Student: The target is a NUDIX domain-containing protein from unclassified Caballeronia: MRVRATVLVVRHDAVLLVRQRGGPWYLPGGEVRHNELVMAAAIRELHEGTGAEASAAAFMWQHVSAQHLHHVFRVAIPADARLFTNPGQGVDEVRWVNIPLLHTMPVTPGTKAILARAAGINGSVGRAPPWANKGFGAGRPADF

The starting minibinder is: DEEELKKLIEKRLKEVLEEYKKNNKKPKSVYELFQAFQKFLQKDPSLKERLEKNPGAFNYLFKLMREYLQ

Backbone model:
Amino acid sequence: MRVRATVLVVRHDAVLLVRQRGGPWYLPGGEVRHNELVMAAAIRELHEGTGAEASAAAFMWQHVSAQHLHHVFRVAIPADARLFTNPGQGVDEVRWVNIPLLHTMPVTPGTKAILARAAGINGSVGRAPPWANKGFGAGRPADF
Amino acid sequence: DEEELKKLIEKRLKEVLEEYKKNNKKPKSVYELFQAFQKFLQKDPSLKERLEKNPGAFNYLFKLMREYLQ
Repeated sequence: MRVRATVLVVRHDAVLLVRQRGGPWYLPGGEVRHNELVMAAAIRELHEGTGAEASAAAFMWQHVSAQHLHHVFRVAIPADARLFTNPGQGVDEVRWVNIPLLHTMPVTPGTKAILARAAGINGSVGRAPPWANKGFGAGRPADF
Repeated sequence: DEEELKKLIEKRLKEVLEEYKKNNKKPKSVYELFQAFQKFLQKDPSLKERLEKNPGAFNYLFKLMREYLQ
């Protein structure tokens, strides 16, 4: 089973999704490299796939799919961030998708499961999970 | 313990920032600073392992980095 870092970037009721043209939409992310921190992989994959530079990040949970162990991170990007595609990495499209409209589009089962869990934990994907503020006093950044 | 890990994070981040100061440089973003911190961790496997075992510590690290760059 391969280890994947998966990135949840949310603003209000929209989530950042990517895809290869003709394929289903999915959360940004990718394989964790040898000796790479899973948080570092999340930040790297977001940047490589979309051009976005993380301004904050918080671990949420692990999600097991058929082929991957996902480490899911809530990530913030600057409000004025410019987003780019990266066809060389299989990212042909980058889109902010209104979460209520997700049912109208082809989304990978893993992404659906992750988004459903995020919504169930806080009642809305747009809210920081309660555990992000516990233990270290650091909580989520103000831009979440 | 949690307070010990916070102190280690603070100490190691300070060391990364001192490296920038020695070279008359300043990190341009949280993204850049995190990448520098990650490279430092390859020399400190004990801290790397503790961060992997305690995901909440990443939140503290990012808080410190953001405050420094403000």

Tutor: All structures and outcomes here are computed predictions about the interface, not measurements.

Student: With binder phenylalanine 62 to tyrosine, does binding match, exceed or fall short of the starting design's?

Tutor: It is predicted to fall short. The new side chain hydrogen-bonds to the backbone of target Ser55 but leaves Met39, Ile43 and Ala57, so a hydroxyl seems ill-suited to this nonpolar patch. The starting design remains the parent, our best so far.

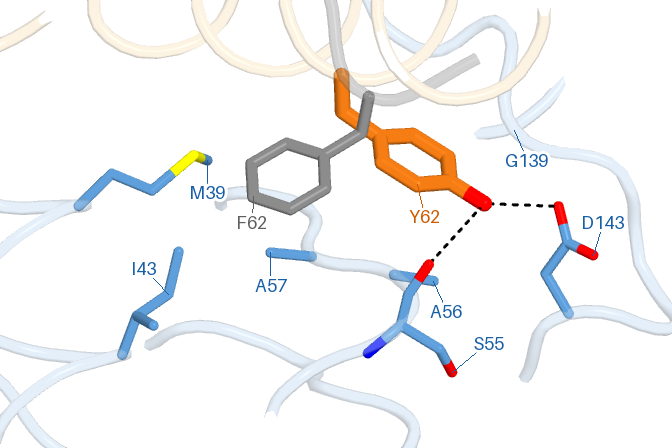
Phenylalanine 62 (gray) to tyrosine (orange), with target residues in blue, including Met39, Ile43 and Ser55. Throughout, dashed lines are the polar contacts of just the one model drawn; the text goes by what most predictions agree on, which may be fewer bonds.

Student: Is it correct that lysine 6 to isoleucine outperforms the parent?

Tutor: No, predicted performance is on par. Packing and a backbone hydrogen bond with target Phe136 disappear, suggesting that they contribute little. The parent stays.

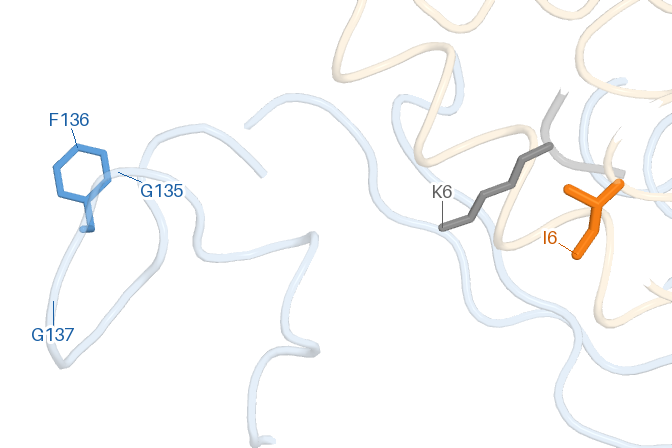
Lysine 6 to isoleucine, with target Gly135, Phe136 and Gly137.

Student: Do tyrosine 31 to arginine and asparagine 59 to glutamate improve binding?

Tutor: Yes, greatly in the prediction, and both carry forward. Binder Arg31 keeps the contacts with target Ile43 and His47, and its positive charge adds a salt bridge to Glu53. Binder Glu59 hydrogen-bonds to the target backbone at Phe59, where asparagine used Ala132. Either replacement could drive the gain.

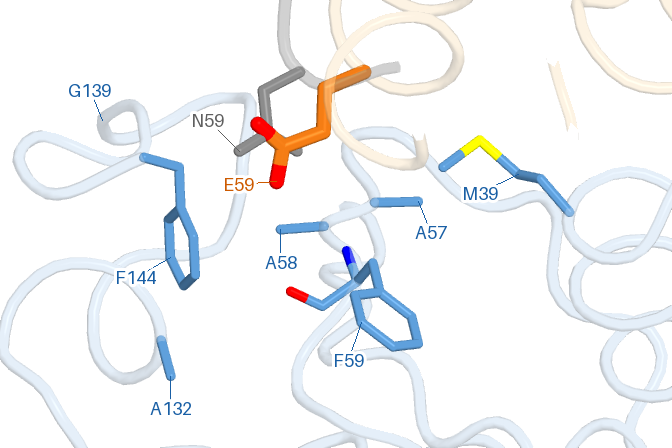
Asparagine 59 to glutamate, with target Ala58, Phe59 and Ala132.

Student: After glutamine 38 to valine and arginine 66 to lysine, does binding go down?

Tutor: Yes, predicted binding drops sharply. Valine touches target Leu37 and Ala40 but cannot make glutamine's hydrogen bond to the Leu37 backbone. That is the likelier cause, since either side chain at binder position 66 only grazes target Ser55.

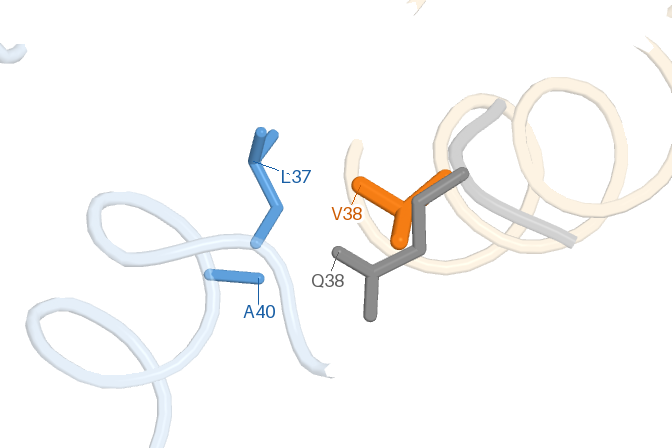
Glutamine 38 to valine near target Leu37 and Ala40, with the old binder overlaid on the new pose.

Student: Do phenylalanine 34 to threonine and leucine 51 to phenylalanine sacrifice binding strength?

Tutor: Yes, modelled strength falls. The ring at 34 spans target Leu37, Met39, Ala40 and Ile43, while the small threonine reaches only Ala40. Binder position 51 makes no stable contact either way, so lost packing probably explains this round.

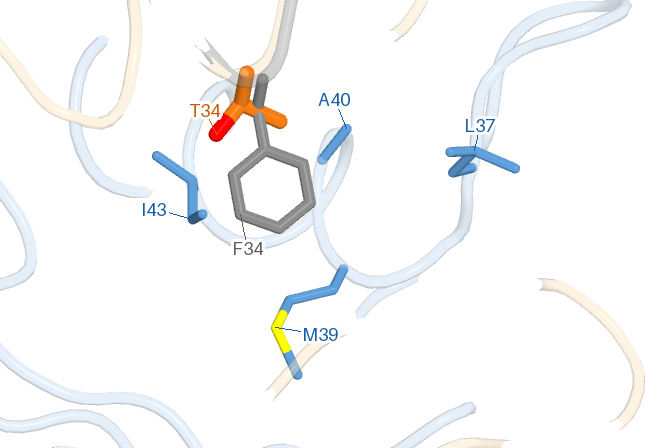
Phenylalanine 34 to threonine, with target Leu37, Met39, Ala40 and Ile43.

Student: Is binding preserved with lysine 48 to methionine?

Tutor: No, it is predicted to be much reduced. Lysine rests against target Asn35, and methionine touches Glu36 and Leu37 as well, so the contacts don't explain the loss. The positive charge may matter near the acidic Glu36.

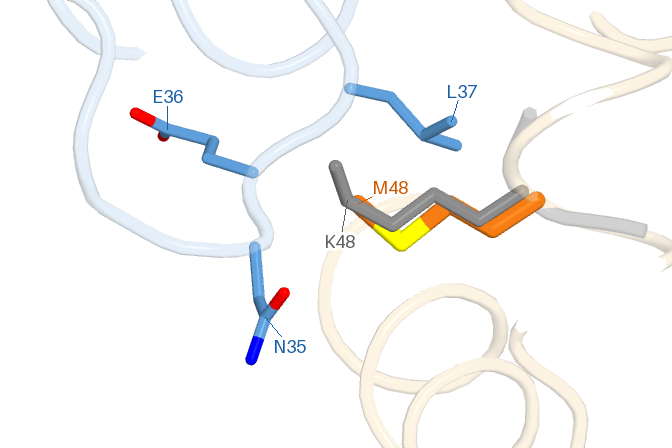
Lysine 48 to methionine, with target Asn35, Glu36 and Leu37.

Student: Does phenylalanine 58 to leucine match, exceed or fall short of the parent?

Tutor: It exceeds it in predicted binding and becomes the parent. Leucine keeps contact with target Leu37 and Met39 and gives up Val38. The smaller hydrophobic side chain may fit more comfortably, though the contacts alone don't show why.

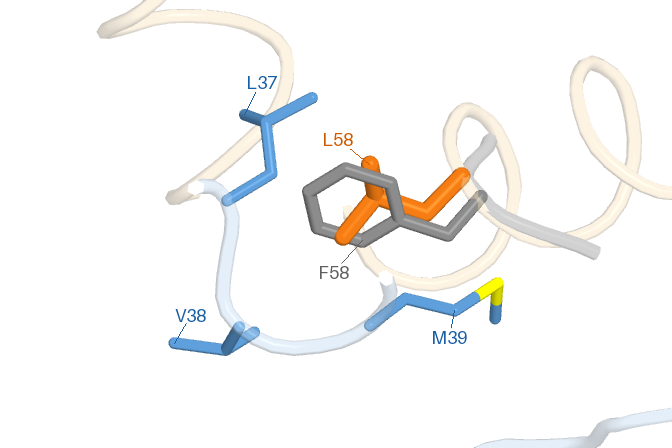
Phenylalanine 58 to leucine, with target Leu37, Val38 and Met39.

Student: Is it fair to say that glutamate 52 to asparagine with tyrosine 60 to phenylalanine outperforms the parent?

Tutor: Yes, it is predicted to, and both are kept. Where glutamate only brushes the target, asparagine's amide hydrogen-bonds to the backbone of target Glu36 and Val38. Binder position 60 has no lasting contact before or after, so Asn52 looks the likelier contributor, though it isn't tested alone.

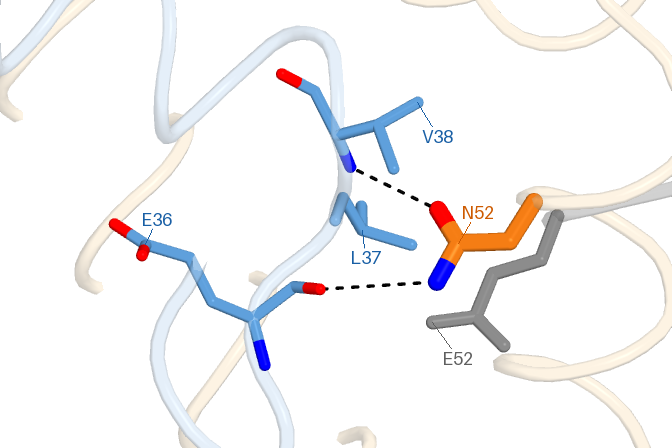
Glutamate 52 to asparagine, with target Glu36, Leu37 and Val38.

Student: Does arginine 66 to glutamate improve binding?

Tutor: No, the computed effect is roughly neutral, and the parent stays. Arginine now hydrogen-bonds to the backbone of target Ser55, while glutamate just skims Ala54 and Ser55. Neither that bond nor the positive charge appears essential.

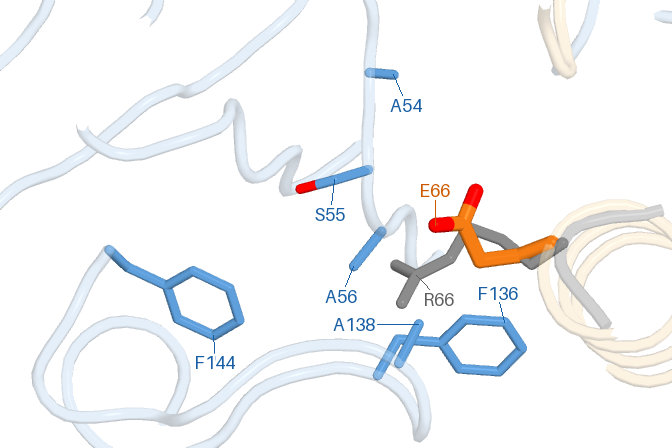
Arginine 66 to glutamate, with target Ala54, Ser55 and Ala56.

Student: Does binding fall after valine 30 to glutamate and leucine 58 to phenylalanine?

Tutor: Yes, steeply in the prediction, although the binder cannot be placed reliably, leaving its new contacts unknown. The pair undoes the favorable Leu58 and puts a charge where valine lightly meets target Ile43; either may hurt.

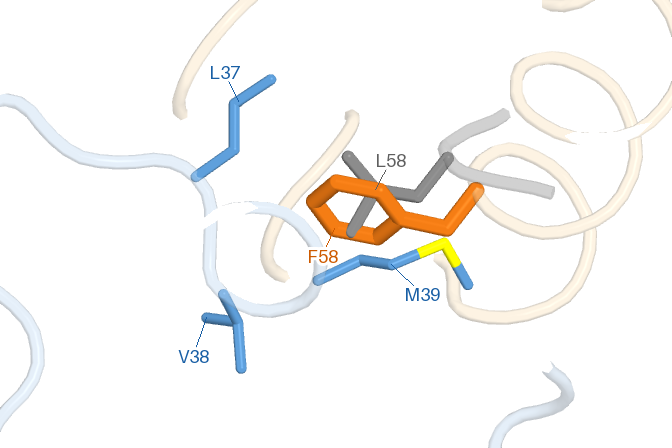
Leucine 58 to phenylalanine, with target Leu37, Val38 and Met39.

Student: Do arginine 31 to tryptophan and leucine 41 to phenylalanine cost binding strength?

Tutor: Yes, much predicted strength is lost. Tryptophan hardly reaches target Ile43 and forfeits the His47 hydrogen bond and Glu53 salt bridge. Binder Phe41 still lies against target Leu37, which points to position 31 as the probable cause.

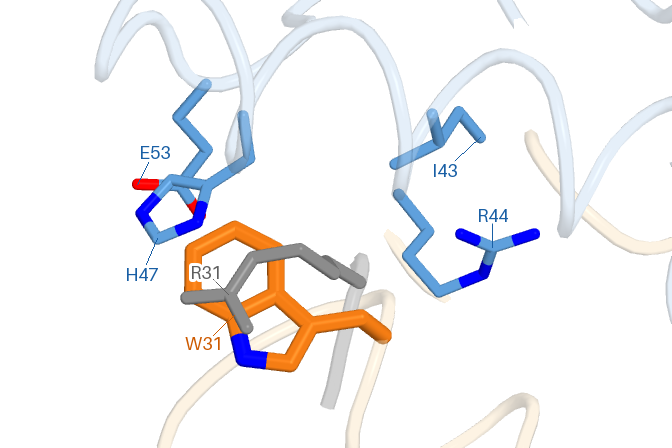
Arginine 31 to tryptophan, with target Ile43, His47 and Glu53.

Student: Is binding preserved with arginine 31 to aspartate and arginine 66 to lysine?

Tutor: No, modelled binding is reduced. The short, negative aspartate loses the bonds to target His47 and Glu53, and lysine loses the one to the Ser55 backbone. Since binder position 66 tolerates glutamate, losing Arg31 presumably matters more.

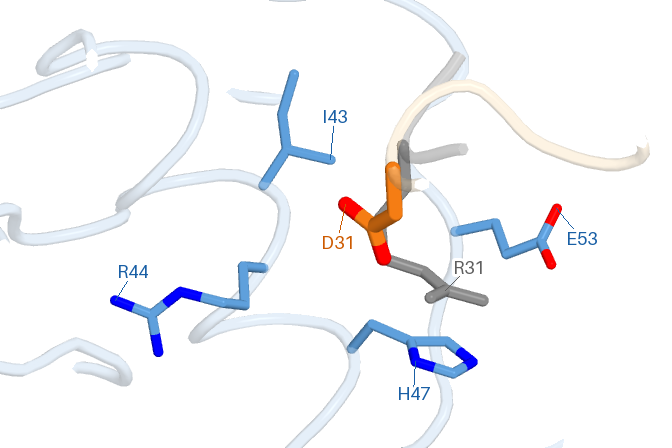
Arginine 31 to aspartate, with target Arg44, His47 and Glu53.

Student: Do leucine 41 to phenylalanine and asparagine 52 to aspartate match, beat or trail the parent?

Tutor: They match its predicted binding and are not adopted. Phenylalanine keeps target Leu37 covered and adds Asn35. Aspartate holds the hydrogen bond to the target's Val38 backbone but drops the one to Glu36. Both may be tolerated, or their effects may cancel.

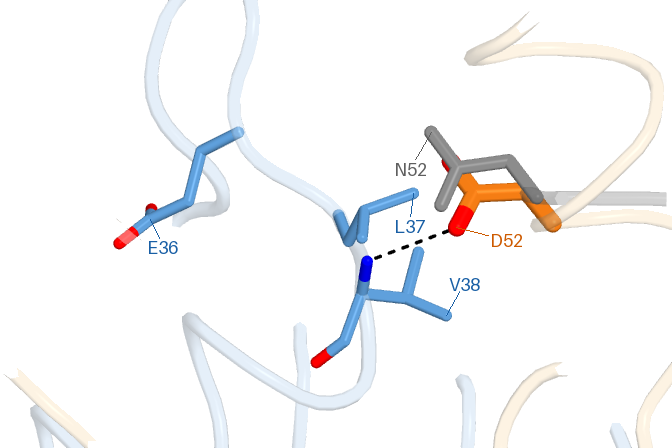
Asparagine 52 to aspartate, with target Glu36, Leu37 and Val38.

Student: Is it correct that phenylalanine 34 to glutamate with phenylalanine 62 to tyrosine outperforms the parent?

Tutor: No, it is predicted to underperform badly, with no trustworthy pose to read contacts from. Both parent rings sit against target Met39 and Ile43, a greasy surface that probably accommodates a charge and a hydroxyl poorly.

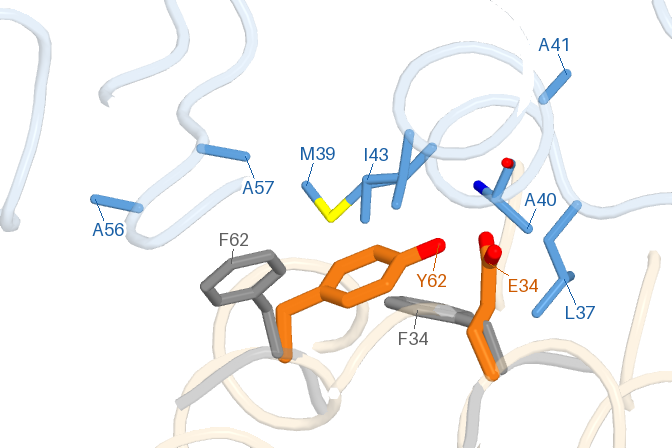
Phenylalanine 34 to glutamate and phenylalanine 62 to tyrosine, overlaid on the parent's pose near target Met39 and Ile43.

Student: Do phenylalanine 34 to tyrosine and leucine 51 to lysine improve binding?

Tutor: No, they make predicted binding far worse. Tyrosine loses target Met39, and lysine puts a charged side chain against Leu37. Binder Asn52 also loses its bond to target Glu36. Added polarity at either position could be responsible.

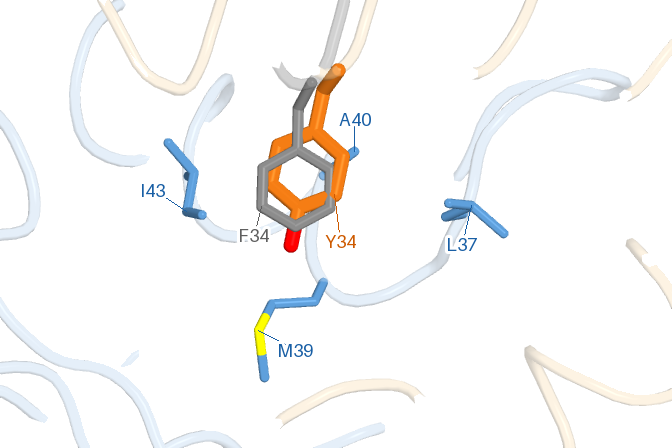
Phenylalanine 34 to tyrosine, with target Leu37, Met39, Ala40 and Ile43.

Student: After phenylalanine 34 to methionine and phenylalanine 62 to leucine, does binding go down?

Tutor: Yes, the computed drop is large. Both remain hydrophobic and touch target Met39, but they cover less of the target and neither reaches Ile43. The breadth of the rings seems to matter.

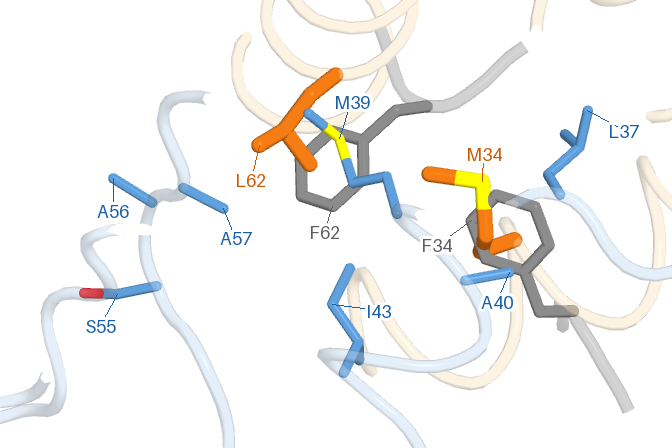
Phenylalanine 34 to methionine and phenylalanine 62 to leucine, with target Met39 and Ile43.

Student: Do serine 29 to asparagine and arginine 66 to glutamine sacrifice strength?

Tutor: No, expected strength is preserved, and the parent stays. Glutamine keeps the hydrogen bond to the backbone of target Ser55, and asparagine adds one to Glu53 with no evident net benefit.

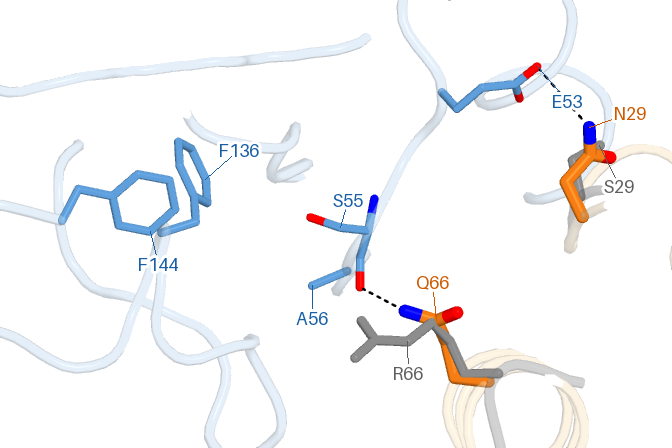
Serine 29 to asparagine and arginine 66 to glutamine, with target Glu53 and Ser55.

Student: Is binding preserved with valine 30 to lysine and phenylalanine 62 to methionine?

Tutor: No, it is greatly reduced in the prediction. Methionine loses target Ala54, Ser55 and Ala57. Lysine settles against Ser55, while binder Arg66 loses its hold there. The missing ring is a plausible cause, but this round cannot separate the replacements.

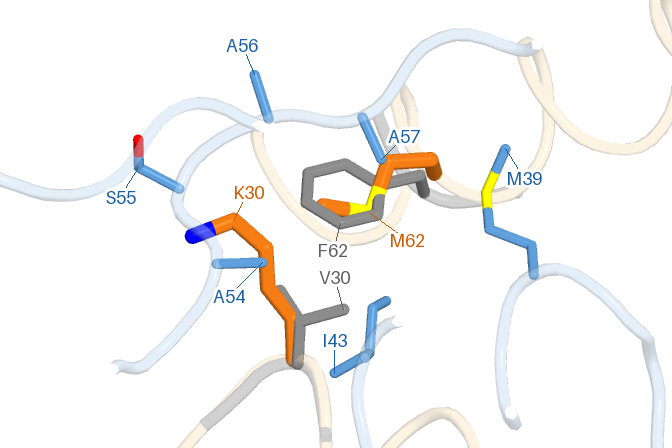
Valine 30 to lysine and phenylalanine 62 to methionine, with target Ala54, Ser55 and Ala57.

Student: Which design is best overall?

Tutor: The one carrying Arg31, Asn52, Leu58, Glu59 and Phe60. It has a confidently modelled interface and is predicted to bind far better than the start: DEEELKKLIEKRLKEVLEEYKKNNKKPKSVRELFQAFQKFLQKDPSLKERLNKNPGALEFLFKLMREYLQ

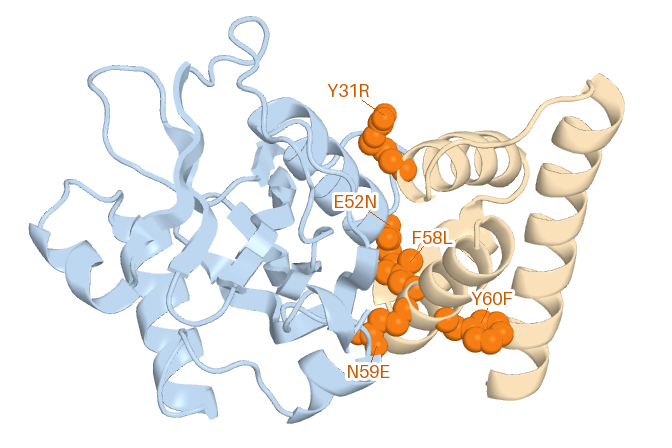
The final complex, with the target pale blue, the binder pale orange and side chains that differ from the start as orange spheres.

Student: What does this target want from a binder?

Tutor: The predictions favor phenylalanines at binder positions 34 and 62 over target Met39 and Ile43, with leucine at 58 against Leu37 and Met39. Around that hydrophobic core, they favor binder Arg31 reaching target His47 and Glu53, and side chains that hydrogen-bond to the target backbone, as binder Gln38, Asn52 and Glu59 do. Binder position 48 prefers lysine to methionine, while 6 and 66 look tolerant.

Much of the evidence comes from paired replacements, but it argues against smaller or more polar side chains at binder positions 34 and 62, tryptophan or aspartate at 31, and valine at 38.